# Reviewing a helical minibinder against a ThiS family protein

The surface covered by this binder was largely nonpolar and made mostly of loops. It took in an isoleucine-bearing loop near the target's N terminus, a middle patch edged with acidic residues, and the last strand with its tail. The target was a ThiS family protein from Syntrophorhabdus sp. PtaU1.Bin050, and the binder was a 90-residue helical design.

Target sequence: MQIKIRPNIEVPEIPQAIELDEGACLRDALLVVTPQLVDAKTGKYRDDPDIWEVTLNGISIYALPKGLETRMKEGDAIGMELILISGG

Starting binder: SISIKEFLILMESLLNFFKIAEKLVDKVFKSKKDKEKFINFLKGELYEASMTLIAILQSEDGSKKDWSRFLSLYAEQYKIIKRLKRRARQ

The predicted pose of the binder on its target:
């Protein structure tokens, strides 16, 4: 199944799309795209030192009921928002 | 490579990092010497990140090394801000 990747800043290391096996979860997708965002030992999402905020179809990873275990489907979009600092 | 718009967005974010960190240093460090030393460190970090971002803007394509370096410098500044904010509350 194809998963779209939507970064707010275009970076060569971040692919525009990835292919996953059926039954894959969000953790599987992040391990392909940005392995440093997933703790390999625990399989949990790392929140430090995280400069990327992750969404699934516009929904924050922290708001997903199953978190990283959320099942992926064809055409899902993973948003990757590089954190920007405002002057305020 | 990045667009001019993306370059300006990232450059503004870097400058805002520096402005926020500079204000926090006044709260965290008591010694004038320690404040000056840390500000000089921050200026060096800003310079390195800015020059790397400029190199990215000027490159045609495939500057993966410069992007990796920029993102590493950017992440380090974000960590510095988080640490300074924590110390300022103590």
């Amino acid at each position: 199944m194809q998963i779209k990747i939507r970064p707010n800043i275009e970076v060569p290391e971040i692919p525009q799309a990835i292919e996953l096996d059926e039954g894959a979860c969000l953790r599987d997708a992040l391990l392909v795209v940005t392995p440093q965002l997933v703790d390999a030992k625990t399989g949990k999402y790392r929140d430090d030192p995280d400069i990327w905020e992750v969404t699934l179809n516009g929904i924050s990873i922290y708001a997903l009921p199953k978190g990283l275990e959320t099942r992926m489907k064809e055409g899902d979009a993973i948003g990757m928002e590089l954190i920007l600092i405002s002057g305020g | 490579s990045i667009s001019i718009k993306e370059f300006l967005i990232l450059m503004e974010s870097l400058l805002n990092f520096f402005k926020i960190a500079e204000k926090l240093v006044d709260k965290v460090f008591k010694s004038k010497k320690d404040k000056e030393k840390f500000i000089n460190f921050l200026k060096g970090e800003l310079y390195e990140a800015s020059m790397t971002l400029i190199a990215i803007l000027q490159s045609e394509d495939g500057s993966k090394k410069d992007w990796s370096r920029f993102l590493s410098l950017y992440a380090e500044q974000y960590k510095i801000i988080k640490r300074l904010k924590r110390r300022a509350r103590q």

All structures and binding changes described here were computational predictions, and none was measured. Each step was made on the baseline, meaning the best design up to that point, and compared with it.

## The N-terminal loop and the tail

Step 1 put methionine in place of binder Ile2 and arginine in place of Ser68, and the modelled interaction got stronger. Ser68, on helix 3, had only grazed target Glu13, whereas the longer, positively charged arginine lay against it and formed a salt bridge. Met2, in the binder's opening loop, made no lasting contact. The salt bridge was a plausible source of the gain, though neither replacement was tested alone. Both entered the baseline.

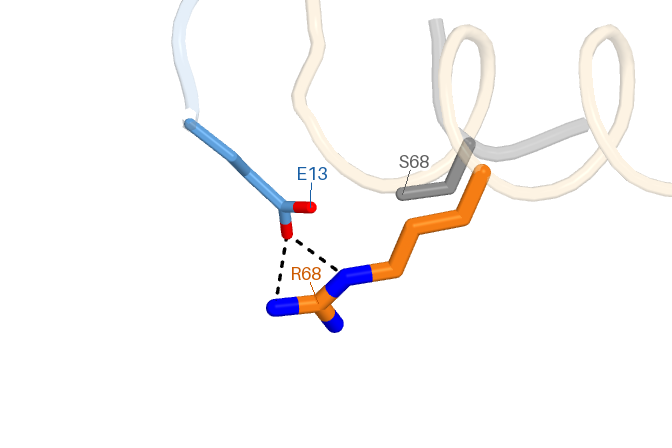
Arginine in place of binder Ser68 beside target Glu13, with the old side chain gray, the new one orange and target residues blue. Throughout, dashed lines are the polar contacts of just the one model drawn; only those that persist from model to model count as bonds in the text.

With aspartate in place of Ser13 and threonine in place of Phe17, both on binder helix 1, step 2 left the modelled interaction about the same. Asp13 kept the serine's contact with target Leu84 and its hydrogen bond to the Ile85 backbone, and added hydrogen bonds to Ser86. Thr17 still met Ile85. Binder Ile20 and Tyr74 gained contacts with the tail while Asn16 lost its hold there, suggesting an even exchange. The baseline stayed as it was.

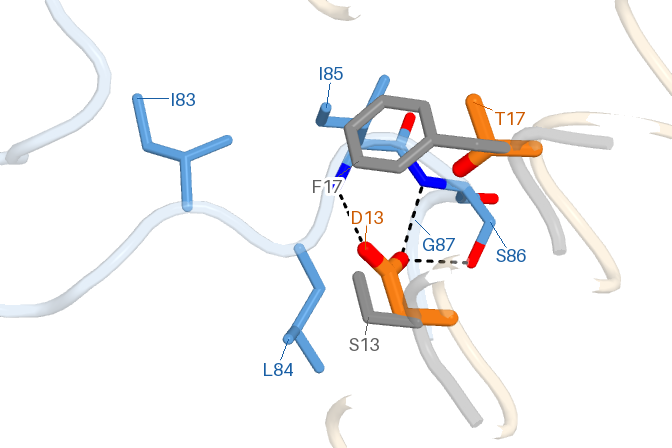
Aspartate in place of binder Ser13 and threonine in place of Phe17, with target Ile83 through Gly87.

Step 3 tried leucine in place of binder Glu12, glutamine in place of Ser13 and arginine in place of Lys82. The modelled interaction weakened, and the set was dropped. Gln13 preserved the hydrogen bond to the target's Ile85 backbone, while Leu12 gave up a marginal contact with that residue. On helix 3, Arg82 failed to reproduce the lysine's salt bridge with target Asp48, and binder Trp67 lost target Ile9. Either loss could have contributed.

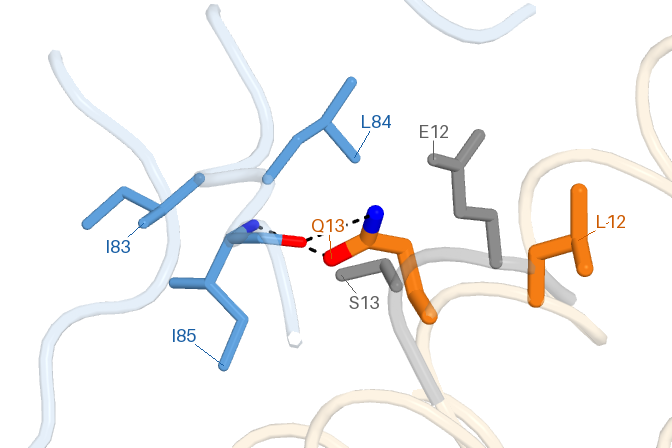
Glutamine in place of binder Ser13 and leucine in place of Glu12, with target Ile83, Leu84 and Ile85.

## The isoleucines facing helix 3

Methionine in place of binder Ile9 and leucine in place of Tyr78, in step 4, made no real difference to the modelled interaction and were not kept. Met9 retained target Leu84 and also reached the target's own Ile9. Leu78, on helix 3, lay against target Ile51 and Ile83 as the tyrosine had, trading Asp50 for Ile85. This nonpolar patch seemed to accept an aliphatic side chain about as readily as the ring.

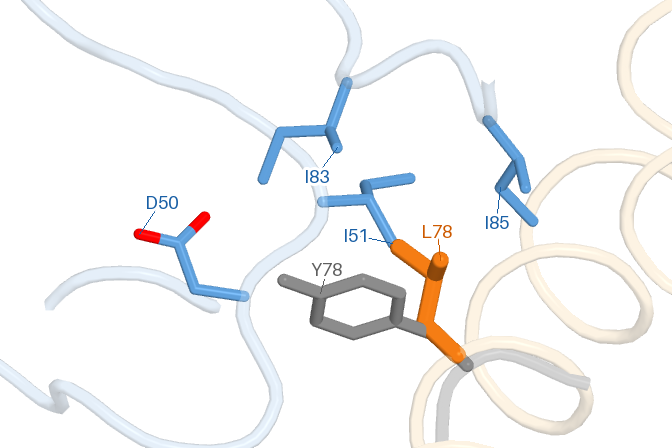
Leucine in place of binder Tyr78, with target Asp50, Ile51, Ile83 and Ile85.

In step 5, valine in place of both binder Leu10 and Tyr74 made the modelled interaction far weaker, and the pair was rejected. The variant could not be placed reliably on the target. Leu10 had rested on target Ile9, while Tyr74 had covered Ile51 and Leu82 and hydrogen-bonded to the Ile83 backbone. Valine is shorter than either and lacks a hydroxyl, so it probably could not stand in for them, though the two effects were not separated.

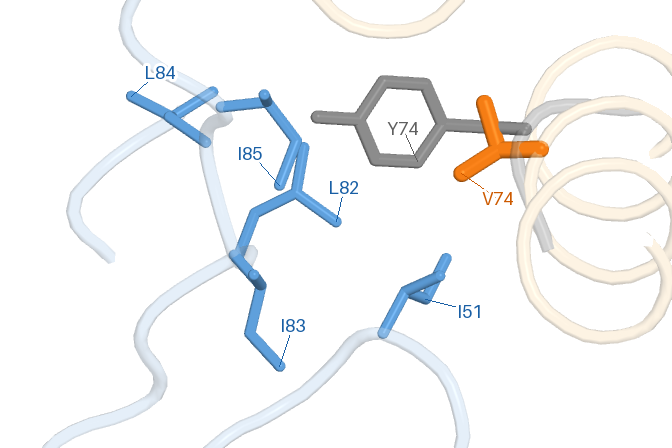
Valine in place of binder Tyr74, laid onto the earlier design's pose, with target Ile51 and Leu82 through Ile85.

Step 6 introduced glutamine in place of binder Lys64 and tryptophan in place of Tyr78, giving a weaker modelled interaction. Gln64 stayed against target Glu13 and gained a hydrogen bond to it, but removed a positive charge from beside the acid. Trp78 met the same target isoleucines as the earlier leucine. Lost charge or excess bulk may have mattered, but the contacts offered no clear cause. Neither replacement was retained.

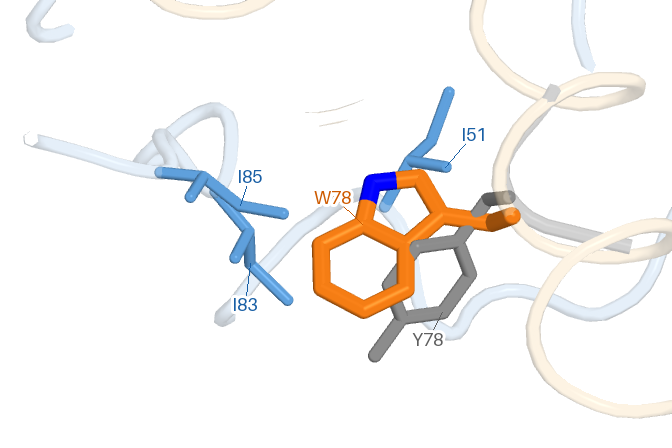
Tryptophan in place of binder Tyr78, with the old binder laid onto the new pose and target Ile51, Ile83 and Ile85 drawn.

## Helix 1 at the loop and the tail

Asparagine in place of binder Glu6, the sole replacement in step 7, strengthened the modelled interaction and joined the baseline. In the preceding baseline, the glutamate had hydrogen-bonded to the backbone of target Glu10. The asparagine lay against target Ile9 instead. Removing a negative charge from beside an acidic loop may have been worth more than that hydrogen bond.

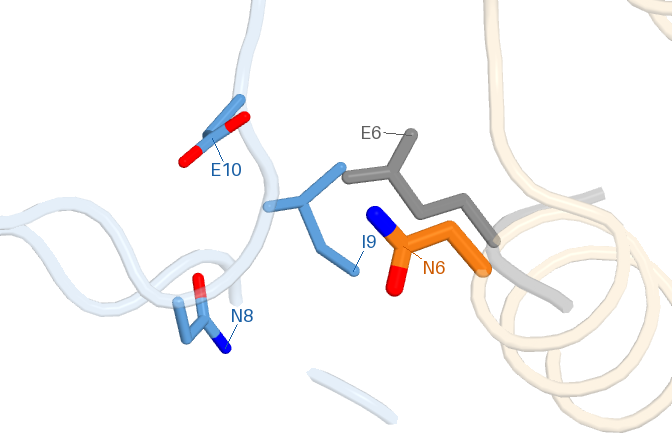
Asparagine in place of binder Glu6, with target Asn8, Ile9 and Glu10.

Step 8 combined glutamine in place of binder Glu12, proline in place of Ser13 and tyrosine in place of Asn16. The modelled interaction became much weaker, with no dependable placement of the binder, and the baseline was unchanged. Ser13 and Asn16 had both hydrogen-bonded to the target's Ile85 backbone. Proline cannot donate a hydrogen bond and tends to distort a helix, while tyrosine is much bulkier than asparagine, so together they may have undone the grip on the tail.

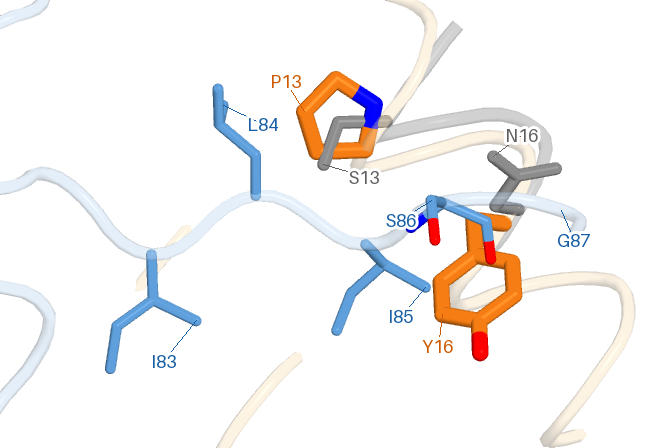
Tyrosine in place of binder Asn16 and proline in place of Ser13, laid onto the earlier design's pose, with target Ile83 through Gly87.

## Around Glu13 and Ile51

Proline in place of binder Arg68, glycine in place of Ala75 and lysine in place of Tyr78 greatly weakened the modelled interaction in step 9 and were discarded. Pro68 lost the salt bridge with target Glu13, and Gly75 hardly reached Ile51, which binder Tyr74 also lost. Lys78 hydrogen-bonded to the target's Asp50 backbone but brought a charge up against nonpolar residues. Proline and glycine both disfavor helices, so helix 3 itself may have suffered.

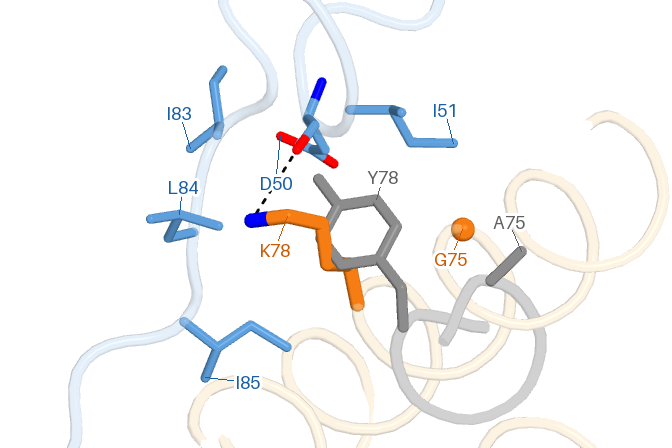
Lysine in place of binder Tyr78 and glycine in place of Ala75, with target Asp50, Ile51, Ile83, Leu84 and Ile85.

Step 10, alanine in place of binder Ile56, left the modelled interaction essentially unchanged and was not adopted. This helix 2 position lay at the margin, where the isoleucine had no stable contact and the alanine merely brushed target Glu13. Binder Arg68 lost its salt bridge while Met2, Asn6 and Trp67 made new contacts along the same target loop, suggesting that the loop could be held in more than one way.

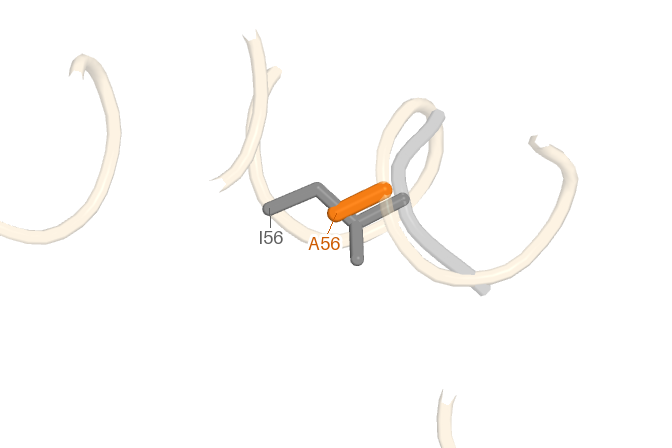
Alanine in place of binder Ile56, with the old binder laid onto the new pose and no target residue near enough to draw.

The modelled interaction also held steady in step 11, with isoleucine in place of binder Tyr78. The new side chain met target Ile85 instead of Ile51 and Ile83, and binder Ala75 lost Ile51. Made alone, this replacement indicated that the ring was dispensable, but the baseline kept its tyrosine.

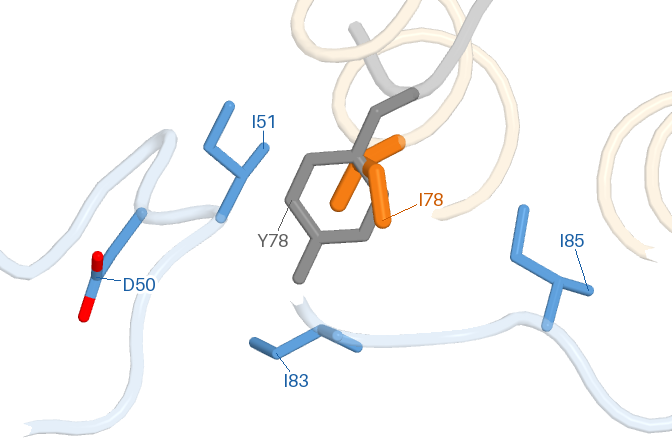
Isoleucine in place of binder Tyr78, with target Asp50, Ile51, Ile83 and Ile85.

Step 12 placed arginine in place of binder Trp67 and asparagine in place of Arg68, and the modelled interaction weakened sharply. Arg67 took over the salt bridge with target Glu13, while Asn68 had no lasting contact. Trp67 had covered target Val11 and Pro12, and the arginine kept only Pro12 of these. Since a salt bridge survived, losing the broad aromatic face was the likelier cause. The pair was set aside.

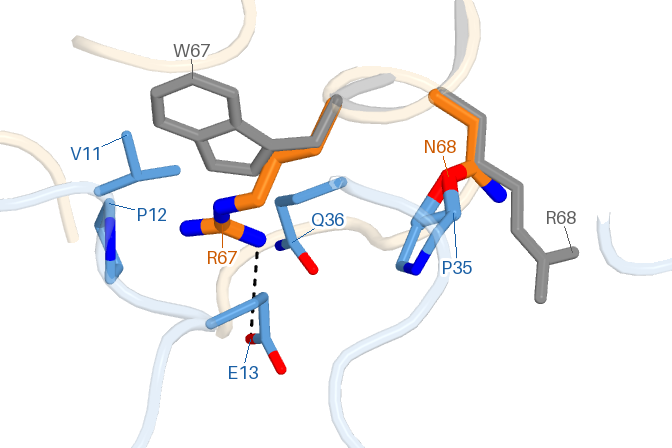
Arginine in place of binder Trp67 and asparagine in place of Arg68, with the old binder laid onto the new pose and target Val11, Pro12, Glu13, Pro35 and Gln36 drawn.

Step 13 paired alanine in place of binder Asn6 with isoleucine in place of Tyr78. The modelled interaction grew stronger, and both were carried forward. Ala6 only skimmed target Ile9 and Glu10, and Ile78 rested on Ile51. Binder Met2 now reached target Val11, binder Ile9 met target Ile9, and the Ser63 backbone hydrogen-bonded to target Glu13 as the Arg68 salt bridge disappeared. Because Ile78 alone had been neutral, the gain pointed to Ala6, at least in this pairing. A small, uncharged residue may have let the target loop settle more favorably.

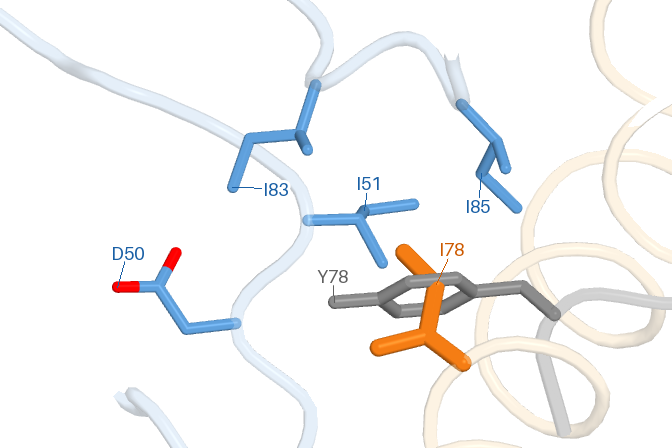
Isoleucine in place of binder Tyr78, from the variant that also carried Ala6, with target Asp50, Ile51, Ile83 and Ile85.

## The Asp48 to Trp52 patch and its neighbors

Step 14 brought alanine in place of binder Ser59, methionine in place of Gln77 and arginine in place of Lys79. A stronger modelled interaction made this the new baseline. Positions 59 and 77 had no persistent target contact before or after. Arg79, on helix 3, kept the lysine's contact with target Pro49 and added a hydrogen bond to the Asp48 backbone. Binder Ile78 also gained Pro49, and Tyr74 gained Ile85. Arginine offered the most direct explanation, although the other replacements could have helped indirectly.

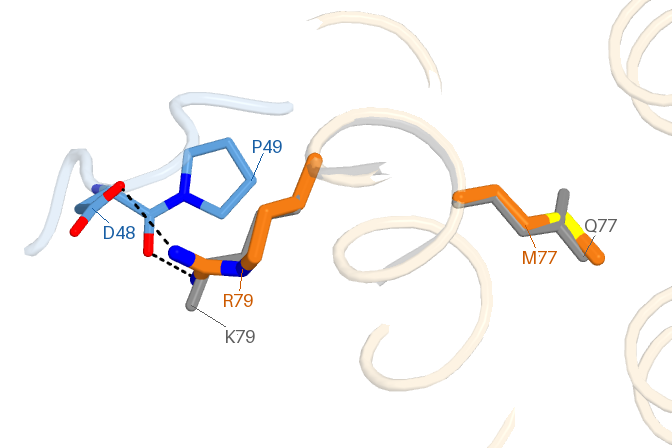
Arginine in place of binder Lys79 and methionine in place of Gln77, with target Asp48 and Pro49.

Leucine in place of binder Ala75 weakened the modelled interaction in step 15 and was not kept. The alanine had sat against target Pro49, and the leucine touched both Pro49 and Ile51. The added contact did not explain the decline. One possibility was that a larger side chain crowded a place where helix 3 ran close to the target.

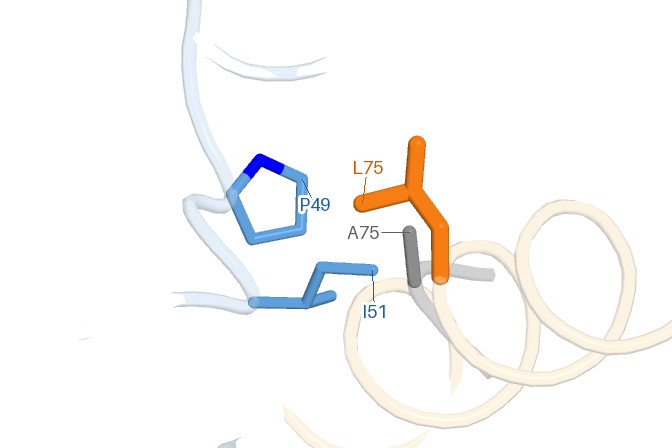
Leucine in place of binder Ala75, with target Pro49 and Ile51.

With lysine in place of both binder Leu71 and Arg79, step 16 gave a far weaker modelled interaction and was rejected. Leu71 had nestled against target Ile51 and Trp52. Lys71 formed a salt bridge with Glu13 but lost Trp52, and Lys79 no longer held Asp48 or Pro49. Binder Met2, Ser63 and Trp67 also lost contacts with the target's N-terminal loop. Earlier baselines had tolerated Lys79, so the charge at the nonpolar position 71 was the stronger suspect.

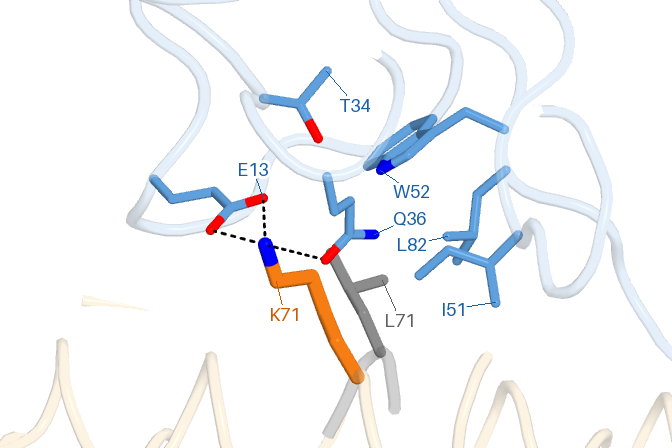
Lysine in place of binder Leu71, with target Glu13, Thr34, Gln36, Ile51, Trp52 and Leu82.

Step 17 tried methionine in place of binder Leu10 and tyrosine in place of Ile20, and the modelled interaction was weaker. Met10 kept target Ile9 and extended to Leu82 and Leu84. Tyr20 skirted the tail's Gly87 and Gly88, much as the isoleucine had skirted Ile85 and Ser86. These contacts did not account for the outcome, and the baseline stood.

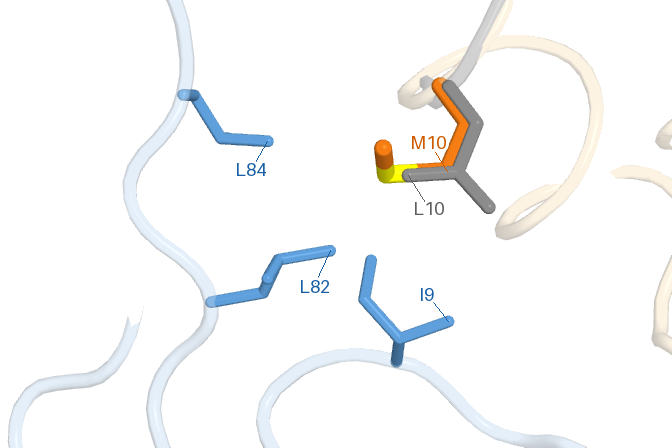
Methionine in place of binder Leu10, with target Ile9, Leu82 and Leu84.

In step 18, isoleucine in place of binder Phe17 and lysine in place of Ala75 weakened the modelled interaction and were passed over. Ile17 met target Ile85 more fully than the phenylalanine had, and Lys75 left Pro49 to touch Ile51 and form a salt bridge with Asp48. However, binder Ile78 moved from Pro49 and Ile51 to Ile85, which Tyr74 lost. As with leucine, a long side chain at position 75 may have disturbed the seating of helix 3.

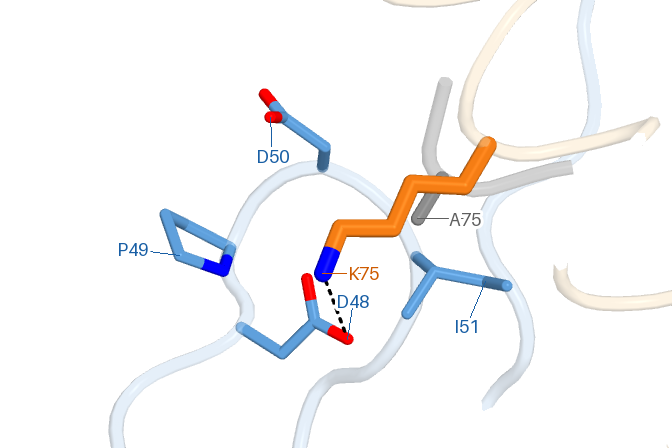
Lysine in place of binder Ala75, with target Asp48, Pro49, Asp50 and Ile51.

Asparagine in place of binder Ser1 and glutamate in place of Leu71 made the modelled interaction much weaker in step 19, and neither was adopted. Asn1 gave up only a faint contact with target Pro12. Glu71 lost both Ile51 and Trp52, the binder shifted on the target, and Ile78 lost Pro49. Together with the lysine variant, this suggested that the patch facing position 71 suited neither charge.

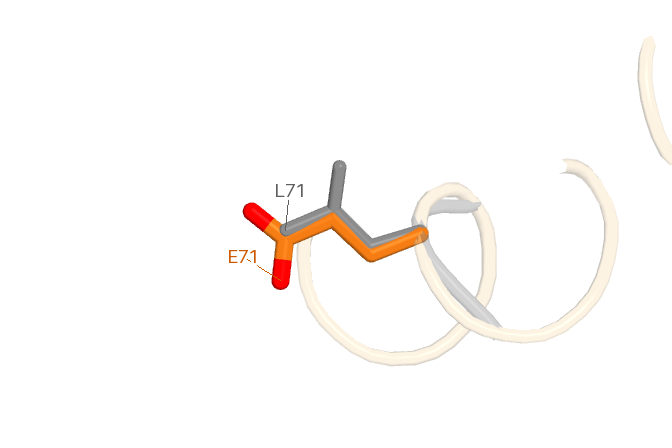
Glutamate in place of binder Leu71, with the old binder laid onto the new pose and no target residue near enough to draw.

## The complex as a whole

The best design was the baseline from step 14. It differed from the start by Met2, Ala6, Ala59, Arg68, Met77, Ile78 and Arg79. Its modelled interaction was far stronger than the starting design's, and its interface was predicted with confidence.

Final binder: SMSIKAFLILMESLLNFFKIAEKLVDKVFKSKKDKEKFINFLKGELYEASMTLIAILQAEDGSKKDWRRFLSLYAEMIRIIKRLKRRARQ

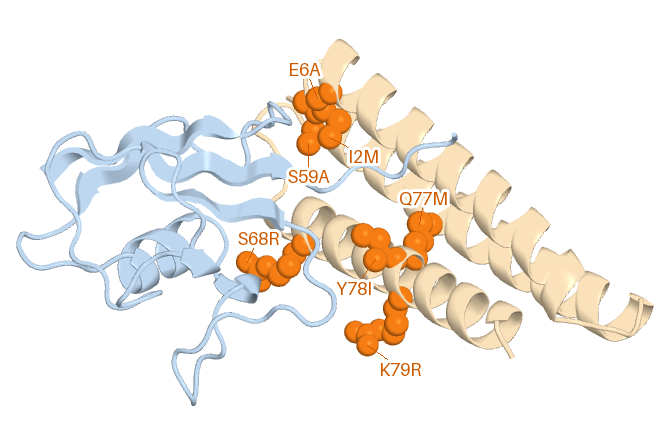
The whole final complex, with the target pale blue, the binder pale orange and side chains that differ from the start as orange spheres.

## What the target wanted

The predictions favored a nonpolar core on binder helix 3. Trp67 spread across target Val11, Glu13, Ile14 and Trp52, and Leu71 covered Ile51 and Trp52. Tyr74 combined contacts on Ile51, Leu82 and Ile85 with hydrogen bonds to the Ile83 and Ile85 backbone. Variants that replaced any of these fared far worse, although each also carried another replacement. Against target Pro49, the predictions favored a small alanine at binder position 75, a nonpolar residue such as isoleucine at 78, and an arginine at 79 that could reach the Asp48 backbone.

On helix 1, they favored an uncharged residue at position 6, with alanine the best tried, and nonpolar residues at 9 and 10 against target Ile9. Compact polar side chains at 13 and 16 suited the target's Ile85 backbone. At the edges, binder Met2 met target Val11, Ile81 met Ile85, and the Ser63 backbone held Glu13, whose salt bridge with Arg68 proved dispensable.

The predictions argued against charge at binder position 71, extra bulk at 75, and proline within the contacting helices. New salt bridges or added contacts did not make up for disturbing the nonpolar core.